# Fitting a Minibinder to a MarR-Type Helical Surface

How does a small protein cover a greasy patch that is ringed with charges? It has to bury hydrocarbon while leaving the neighbouring polar groups either water or a partner. That is the problem posed by this site on an HTH marR-type domain-containing protein.

The target sequence: MKRDFTQRFGFLVKSVGKLYSEEFDRLARERIGLTSAQCRLLGALAMHDEDEPLSQAELAQRLDLTPMAVAGLCNRMAAAGWIRREPSATDRRVNRIHLQPSAEKALDAALSISDGLNARVMSVLSQPERAQLLVLLNKVRGSLIDITSGDAQKP

The starting minibinder, 71 residues long: MALDLEEFLRLNPYAQVRYIRRLAADPSTSLEDLEEAIRRFLEHLRNSGGPNPPAEFADEFVKQARRKKRR

A model of the two together, with the target as the first chain:
């Protein structure tokens, strides 16, 4: 009961992250008809050059999902007309993935949701507080990446 | 293709990605213009509040754009 500062950090990180994600998901479902996971998939695909092959394993790693979860998302998104897949001419286990125009509109809407949500969330902070928060969060994120990366190699 | 920096800076991040991809695909684009667009795009993402997919996947995007310019 008297370990407040340690529990507060872990609790606050988890609580802020969960509350933020839940509100984004609610807005995305309401305004776009997609879950946050579906928006993340479309974003990852938008950032990938559609002329380049993309393996399921690579996409799963980028999204921090299992290959099975990624396969399911892609199948549903293709069936619903958000993406179109074509096998690579040289490796049929790899696809070129094309965003449909509906997906591009959805991504623009997701950015608008994110911008609006970020502005509302940060409104309780002064401008210097916002800048400092981002600096500190990036430092902590960097530390966590180093701690959890078993493959990090020294230069 | 020549970089129109004023137009570029008004675009949202996904539109900037598409713009950079067009720059990288056009053989007439100077390396200087491509690198300036990339630098400005990354600066835009760094200054944006909160997580979003463009920031999360930017490193791989930049690698692919540079690779495409070299062909």
């Amino acid at each position: 009961m008297k370990r407040d500062f340690t529990q507060r950090f872990g609790f606050l990180v988890k609580s802020v992250g969960k509350l933020y994600s839940e509100e984004f998901d609610r807005l995305a479902r309401e305004r776009i008809g997609l879950t946050s996971a579906q928006c993340r998939l479309l974003g990852a695909l938008a950032m990938h050059d559609e002329d380049e092959p993309l393996s399921q394993a690579e996409l799963a790693q980028r999204l921090d999902l299992t290959p099975m979860a990624v396969a399911g998302l892609c199948n549903r998104m293709a069936a619903a007309g958000w993406i179109r897949r074509e096998p690579s001419a040289t490796d049929r286990r790899v696809n070129r993935i094309h965003l449909q125009p509906s997906a591009e509109k959805a991504l623009d809407a997701a950015l608008s949701i994110s911008d609006g949500l970020n502005a509302r969330v940060m409104s309780v902070l002064s401008q210097p507080e916002r800048a400092q928060l981002l600096v500190l969060l990036n430092k902590v994120r960097g530390s966590l990446i180093d701690i959890t990366s078993g493959d990090a190699q020294k230069p | 293709m020549a970089l129109d920096l004023e137009e570029f800076l008004r675009l949202n991040p996904y539109a900037q990605v598409r713009y950079i991809r067009r720059l990288a695909a056009d053989p007439s684009t100077s390396l200087e213009d491509l690198e300036e667009a990339i630098r400005r795009f990354l600066e835009h993402l760094r200054n944006s509040g909160g997580p979003n997919p463009p920031a999360e996947f930017a490193d791989e995007f930049v690698k692919q754009a540079r690779r495409k310019k070299r062909r």

The target's helices present a nonpolar patch of Gly43, Ala44, Ala46, Met47, Leu107 and Leu111. Around it lie the acids Asp49, Asp51, Asp108 and Asp115, and the bases Arg40 and Arg62.

Every structure and binding outcome here comes from computation, with no experiment behind it. Each round makes substitutions in the parent sequence, meaning the best binder so far, and is compared with it.

## Round 1: Arg21His/Glu36Arg/Ser48Arg

What happens when helix 2 trades an arginine for histidine and helix 3 gains two arginines?

Prediction: Predicted affinity rises, and this variant becomes the parent sequence. Ser48 has no steady partner, whereas Arg48 lies against target Leu111, forms a salt bridge with Asp115 and makes a backbone hydrogen bond to Asn118. His21, like the arginine before it, hydrogen-bonds to the target backbone around Met47. Position 36 stays unengaged. The new salt bridge plausibly helps, but no substitution is tested alone.

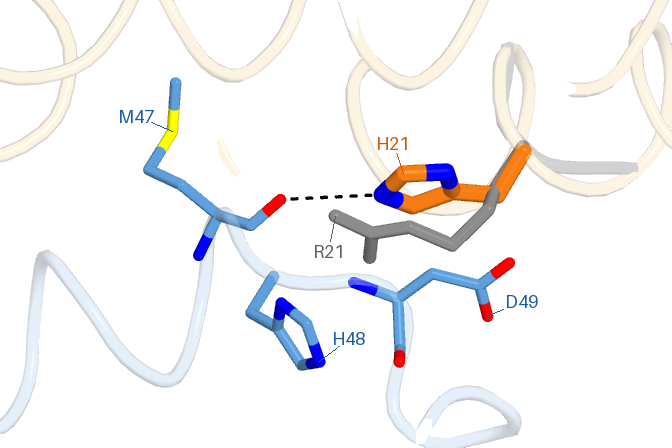
Arg21His, with the old side chain gray, the new one orange, and target Met47, His48 and Asp49 blue. Dashes in these pictures mark polar contacts in a single prediction; the text goes by what most predictions agree on, which may be fewer bonds.

## Round 2: Pro13Glu/Arg18Glu/Pro51Leu

How do two glutamates in helix 2 and a leucine in a loop fare?

Prediction: The variant scores far below the parent sequence. Beforehand, Pro13 rests on target Leu111, Arg18 grazes Glu104, and Pro51 meets Tyr20. The variant cannot be placed reliably, so its contacts are unknown. Repulsion between the added glutamates and the target's acids is one possible cause.

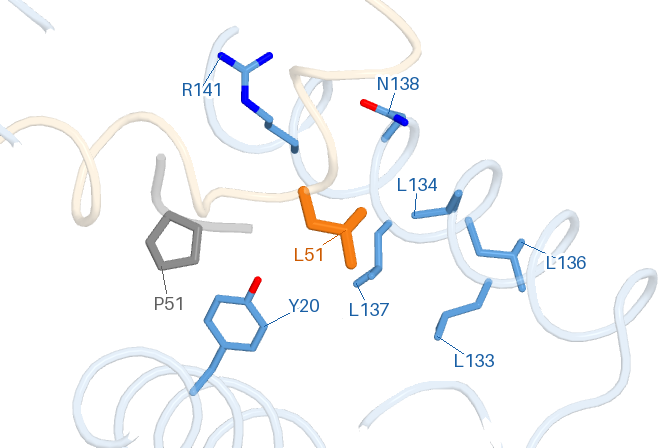
Pro51Leu, shown with target Tyr20, Leu134 and Asn138.

## Round 3: Tyr14His/Arg46His/Glu56Trp

What follows from histidines in helices 2 and 3 and a tryptophan in helix 4?

Prediction: Predicted affinity is much lower, and no dependable complex emerges. In the parent sequence, Tyr14 covers target Gly43, Ala46, Leu107 and Leu111, Glu56 pairs with target Arg40, and Arg46 has no lasting contact. A smaller, more polar ring may cover that patch poorly, and tryptophan cannot supply the charge.

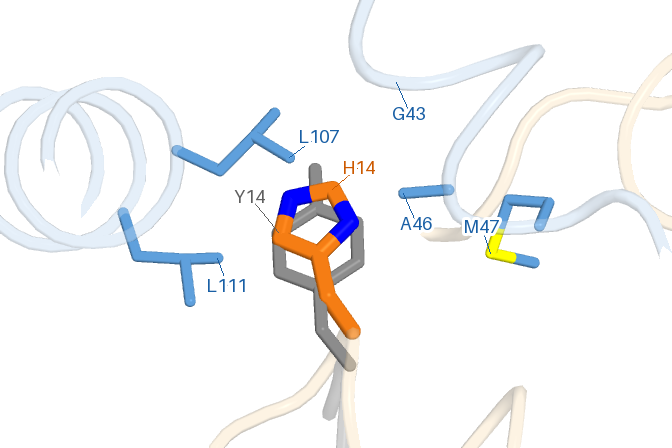
Tyr14His, shown with target Gly43, Ala46, Leu107 and Leu111.

## Round 4: Arg48Ala/Lys68Ile/Arg71Tyr

Suppose positive charges leave helix 3, helix 4 and the tail. Which way does the design move?

Prediction: It is expected to be a much weaker binder, with no clear docking position. The original residues form salt bridges with target Asp115, Asp49 and Glu52, respectively. None of the replacements can do so, which probably matters, although the cost cannot be divided among them.

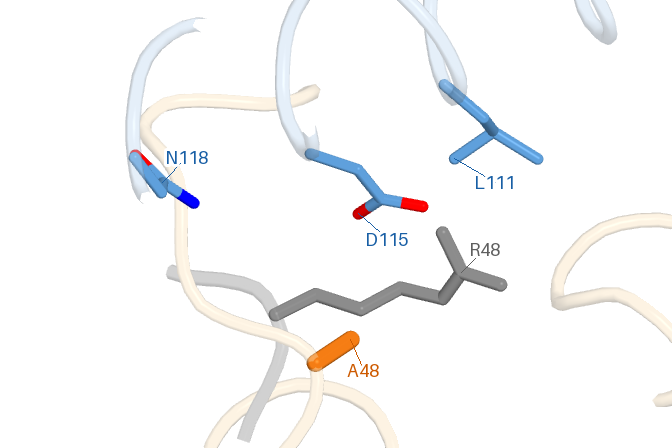
Arg48Ala, shown with target Leu111, Asp115 and Asn118.

## Round 5: His21Phe

What does a purely hydrocarbon ring do at this helix 2 position?

Prediction: Predicted affinity is higher, and Phe21 joins the parent sequence. Histidine hydrogen-bonds to the backbone of target Met47 and Asp49; phenylalanine instead presses against Met47, His48 and Asp49. Binder Gln64 picks up hydrogen bonds to the backbone of the same two residues. The gain may come from this division of labour, with the ring burying surface while a neighbour satisfies the polar groups.

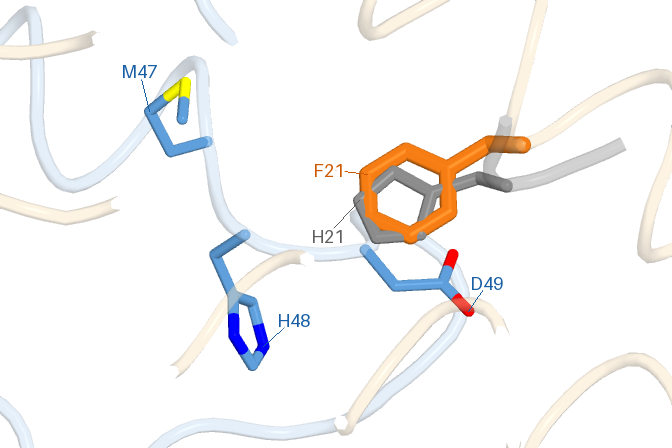
His21Phe, shown with target Met47, His48 and Asp49.

## Round 6: Asn47Gln/Pro51Tyr/Asn52Thr

How does the binder respond to changes in helix 3 and the loop after it?

Prediction: Predicted affinity falls sharply, leaving the binding arrangement uncertain. Asn47 has no steady contact to lose, but Pro51 touches target Tyr20 and Asn52 hydrogen-bonds to Ser114. The shorter, branched threonine might miss that bond or reshape the loop, though this round cannot single it out.

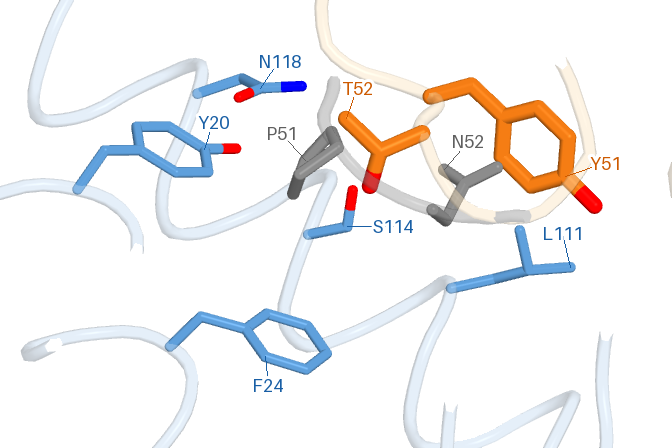
Pro51Tyr/Asn52Thr, shown with target Tyr20, Phe24 and Ser114.

## Round 7: Pro53Val/Glu60Ser/Phe61Ile

What comes of putting valine, serine and isoleucine along helix 4?

Prediction: This design scores below the parent sequence. Glu60's salt bridge to target Arg62 becomes a serine hydrogen bond. Ile61 still touches target Met47, while position 53 shifts its glancing contact from the Gly43 region to Leu111. Binder Phe57 also loses target Gly43 and Leu63. Gains elsewhere, including a salt bridge from Arg18 to target Glu104, apparently do not compensate.

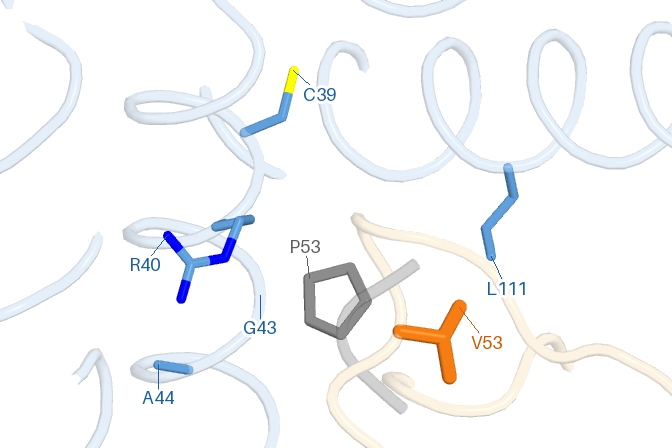
Pro53Val, shown with target Cys39, Arg40, Gly43 and Leu111.

## Round 8: Tyr14Met/Glu56Met/Glu60Ile

What if nonpolar chains replace a helix 2 tyrosine and two helix 4 acids?

Prediction: A far weaker binder is expected, and its placement is unresolved. Tyr14's broad ring leaves the nonpolar patch, and the salt bridges to target Arg40 and Arg62 become impossible. Extra hydrocarbon is probably a poor exchange where the facing residues are charged.

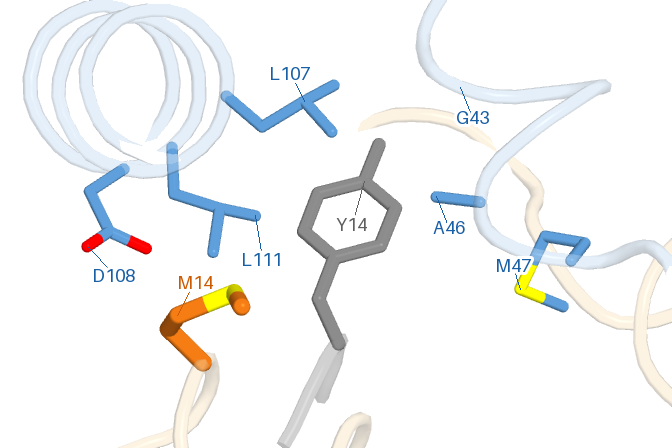
Tyr14Met, shown with target Ala46, Met47, Leu107 and Leu111.

## Round 9: Asn47Phe/Glu56Phe/Glu60Gly

With Tyr14 kept, how do two phenylalanines and a glycine perform?

Prediction: Predicted affinity drops steeply, and no trustworthy pose is found. Binder Asn47 has no steady partner, but Glu56 and Glu60 again give up target Arg40 and Arg62. Glycine may also loosen helix 4. Together with round 8, this suggests that the acids matter.

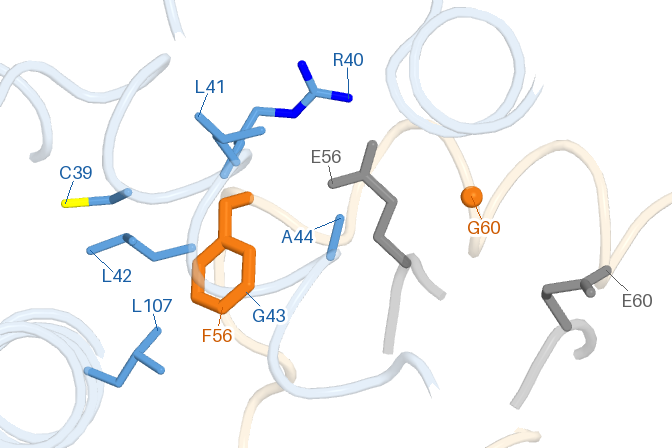
Glu56Phe/Glu60Gly, shown with target Arg40, Gly43 and Ala44.

## Round 10: Asn12Ile/Arg46Lys/Gly50Ser

Where do two loop substitutions and a lysine in helix 3 lead?

Prediction: The result scores far below the parent sequence and lacks a reliable bound structure. Asn12 ordinarily hydrogen-bonds to target Asp108 and leans on Leu111; isoleucine's side chain cannot make that bond. Arg46 only brushes target Leu134 and Asn138, as Gly50 does Ser114 and Asn118. The missing bond or altered loop geometry could be responsible.

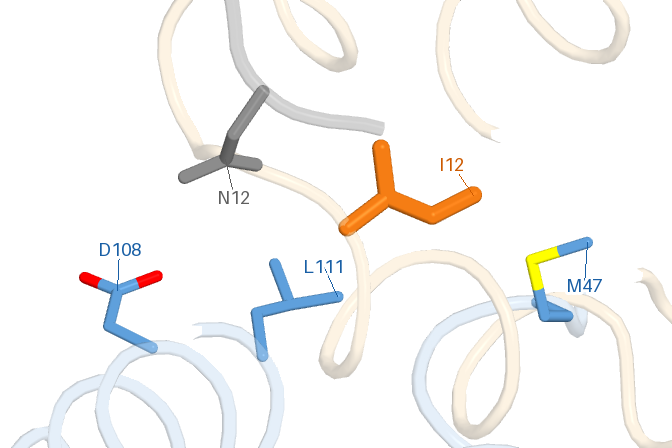
Asn12Ile, shown with target Met47, Asp108 and Leu111.

## Round 11: Phe21Tyr/Pro51Ala/Gln64Met

What happens when Phe21 gains a hydroxyl, the loop takes alanine and helix 4 takes methionine?

Prediction: Predicted affinity is far lower, with new contacts too uncertain to read. Gln64 hydrogen-bonds to target His48 and the backbone on either side, a role methionine cannot fill. The packing of Phe21 on that same stretch, and of Pro51 on target Tyr20, may also be disturbed.

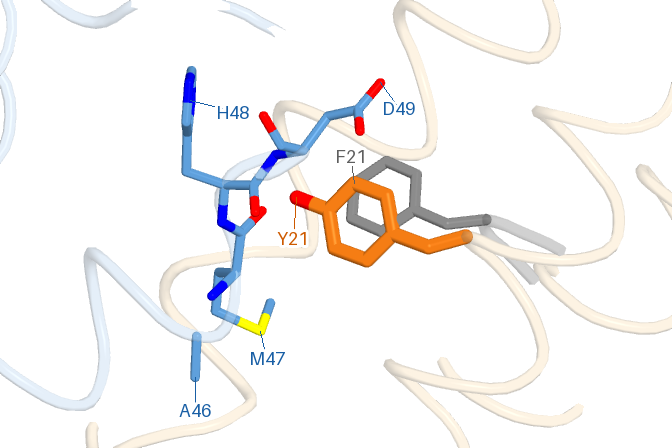
Phe21Tyr, shown with target Met47, His48 and Asp49.

## Round 12: Asn12Tyr/Asn52Tyr/Gln64Lys

How do two loop tyrosines and a helix 4 lysine compare with three amides?

Prediction: The variant is expected to be a much weaker binder. Tyr12 touches target Asp108 without the former hydrogen bond, and Tyr52 lies against Arg40 instead of bonding to Ser114. Lys64 abandons the bonds around target His48 for a salt bridge with Glu58, close to the like charge of Arg62. The amides seem to offer a fit that these longer side chains miss.

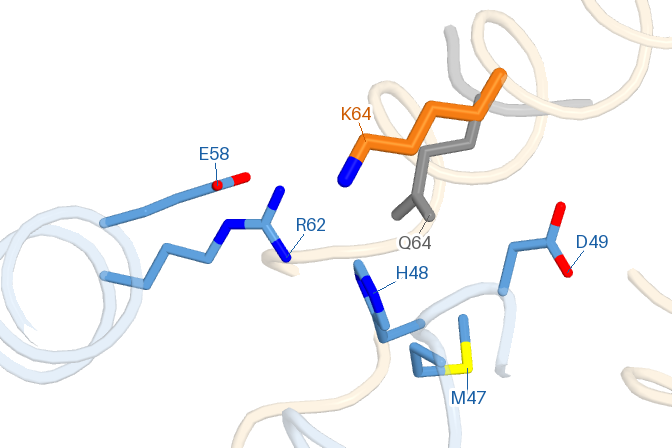
Gln64Lys, shown with target His48, Glu58 and Arg62.

## Round 13: Pro51Tyr

What does this loop tyrosine do on its own?

Prediction: Predicted affinity is essentially unchanged, so the parent sequence keeps proline. Pro51 touches target Tyr20, while Tyr51 also reaches Phe24 and Arg40 and makes backbone hydrogen bonds to Tyr20 and Ser114. The added contacts bring no evident gain, perhaps because proline's rigidity is lost. Round 6's decline therefore probably involves its other substitutions.

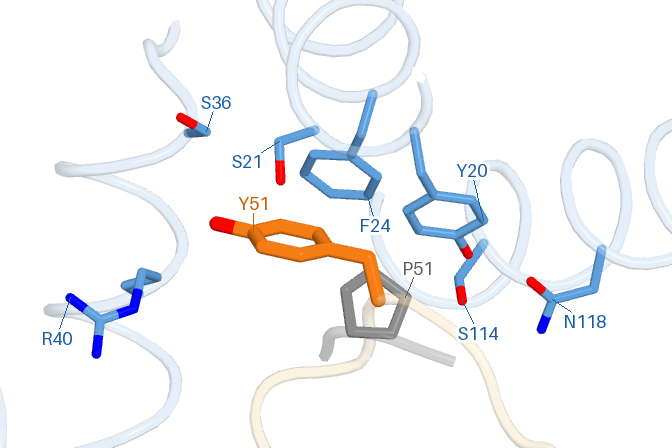
Pro51Tyr, shown with target Tyr20, Phe24, Arg40 and Ser114.

## Round 14: Phe21Ile/Phe57Leu/Glu60Lys

Suppose two rings become branched chains and an acid becomes a base. What then?

Prediction: Predicted affinity falls a long way, and the complex is poorly defined. In the parent sequence, Phe57 on helix 4 spans target Gly43, Ala44, Met47, Arg62 and Leu63, and Phe21 covers Met47 through Asp49. Smaller chains may leave gaps, while Lys60 would put a positive charge where Glu60 pairs with target Arg62.

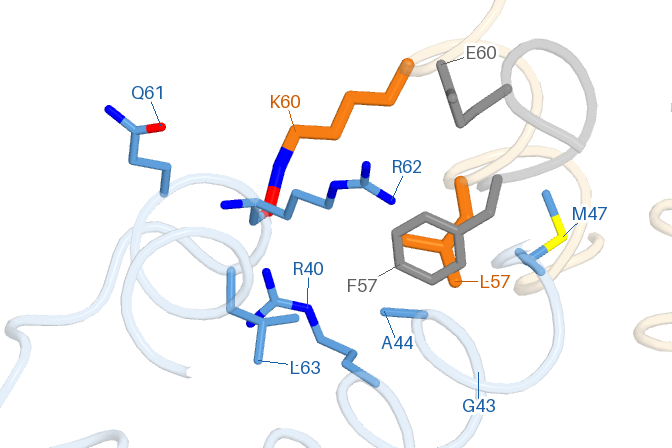
Phe57Leu/Glu60Lys, shown with target Gly43, Met47, Arg62 and Leu63.

## Round 15: Phe21Leu/Lys63Arg/Lys68Val

How does leucine in helix 2 fare alongside replacements for two helix 4 lysines?

Prediction: The combination scores far below the parent sequence, with no settled placement. Binder Lys63 has no steady contact, but Lys68 forms salt bridges with target Asp49 and Asp51, which valine cannot. Losing both that charge and the Phe21 ring may release the target's acidic loop.

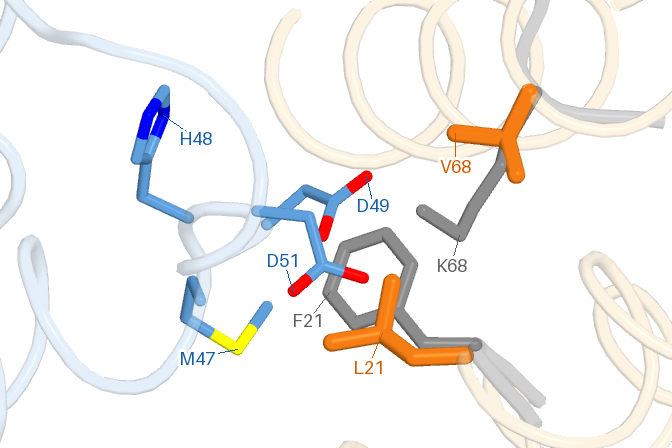
Phe21Leu/Lys68Val, shown with target His48, Asp49 and Asp51.

## Round 16: Tyr14Phe/Phe21Arg/Arg48Lys

What if Tyr14 loses its hydroxyl, position 21 returns to arginine and position 48 takes lysine?

Prediction: Predicted affinity is much lower. Phe14 keeps the tyrosine's contacts except target Met47, Lys48 still pairs with Asp115, and Arg21 again bonds to the target backbone. Elsewhere, binder Phe57 loses target Gly43, Glu60 its salt bridge to Arg62, and Gln64 its bond to the Met47 backbone. These shifts may contribute, but they do not fully explain so large a fall.

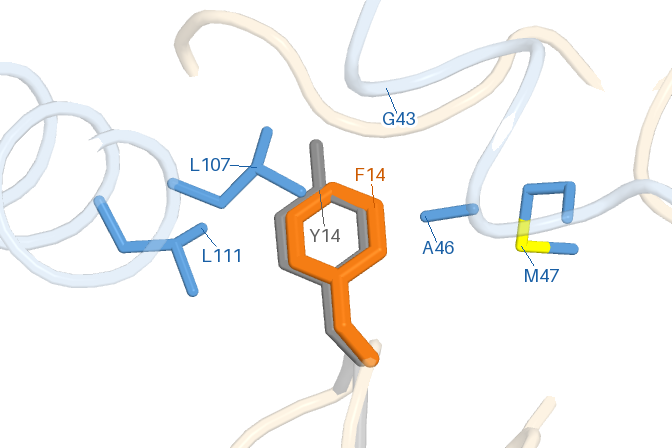
Tyr14Phe, shown with target Gly43, Ala46, Met47 and Leu111.

## Round 17: Arg40Ala/Pro51Tyr/Lys63Ala

What does the loop tyrosine do when alanines replace bases in helices 3 and 4?

Prediction: This variant is expected to be a stronger binder and becomes the parent sequence. Binder positions 40 and 63 have no steady target contact before or after. Where Pro51 rests on target Tyr20, Tyr51 merely skims it and Ser114, and binder Arg18 gains a salt bridge with Glu104. Since Pro51Tyr alone is neutral, the alanines may act indirectly or together with it; the contacts leave the cause open.

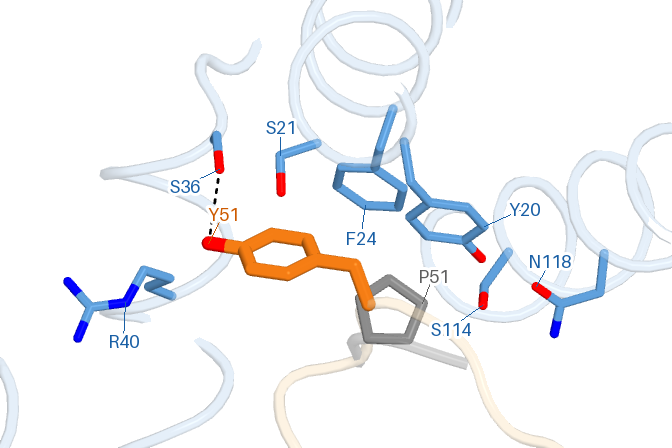
Pro51Tyr, shown with target Tyr20, Phe24 and Ser114.

## Round 18: Tyr51Trp/Glu60Ala/Lys68Leu

How does a larger loop ring combine with two uncharged replacements in helix 4?

Prediction: Predicted affinity falls heavily, and the binder has no convincing position. Tyr51's contacts are light, whereas Glu60 pairs with target Arg62 and Lys68 with Asp49 and Asp51. Losing those salt bridges is a likely cause, though tryptophan's bulk cannot be excluded.

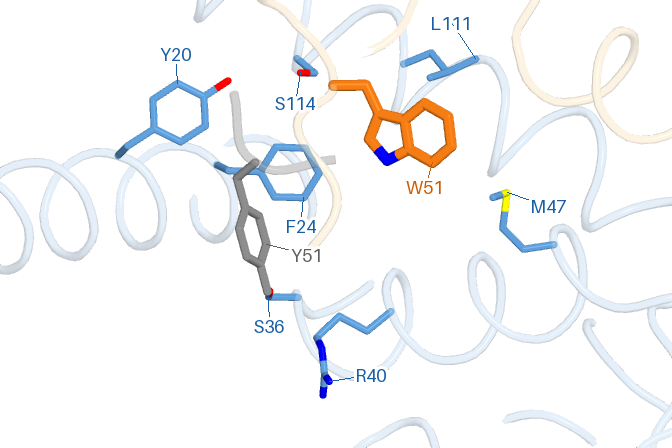
Tyr51Trp, shown with target Tyr20, Phe24, Arg40 and Ser114.

## What this target asks of a binder

The best design comes from round 17 and scores far above the start, with a confidently modelled interface. It carries Arg21Phe/Glu36Arg/Arg40Ala/Ser48Arg/Pro51Tyr/Lys63Ala.

Its sequence: MALDLEEFLRLNPYAQVRYIFRLAADPSTSLEDLERAIRAFLEHLRNRGGYNPPAEFADEFVAQARRKKRR

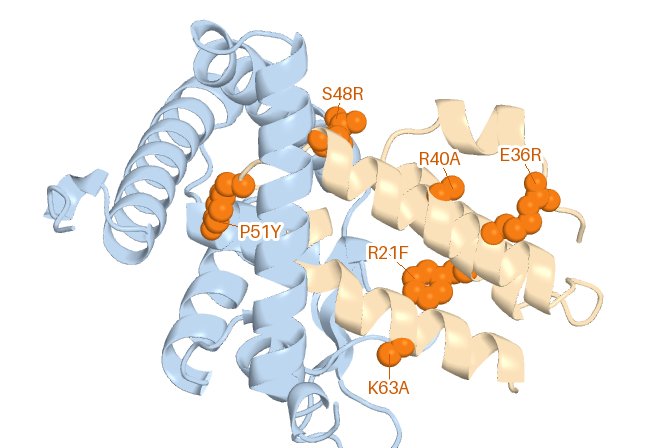
The whole final complex, with the target pale blue, the binder pale orange and side chains that differ from the start as orange spheres.

The predictions favor an aromatic centre. Binder Tyr14 and Phe57 cover the patch around target Met47, supported by Val17, Phe41 and Phe61, while Pro13 and Pro54 rest on target Leu111. Beside target His48 and Asp49, phenylalanine is preferred to histidine at position 21, the only gain traced to a single substitution.

Around that centre, they favor matched polar partners: binder Glu56 and Glu60 for target Arg40 and Arg62, binder Arg18 and Arg48 for target Glu104 and Asp115, and binder Lys68 for target Asp49 and Asp51. The amides Asn12 and Gln64 supply hydrogen bonds to target Asp108 and His48.

They disfavor combinations that shrink the central rings, remove paired charges or replace those amides, although grouped substitutions leave each position's share uncertain. Even a swap that keeps most contacts deserves caution, and added contacts alone need not raise predicted affinity.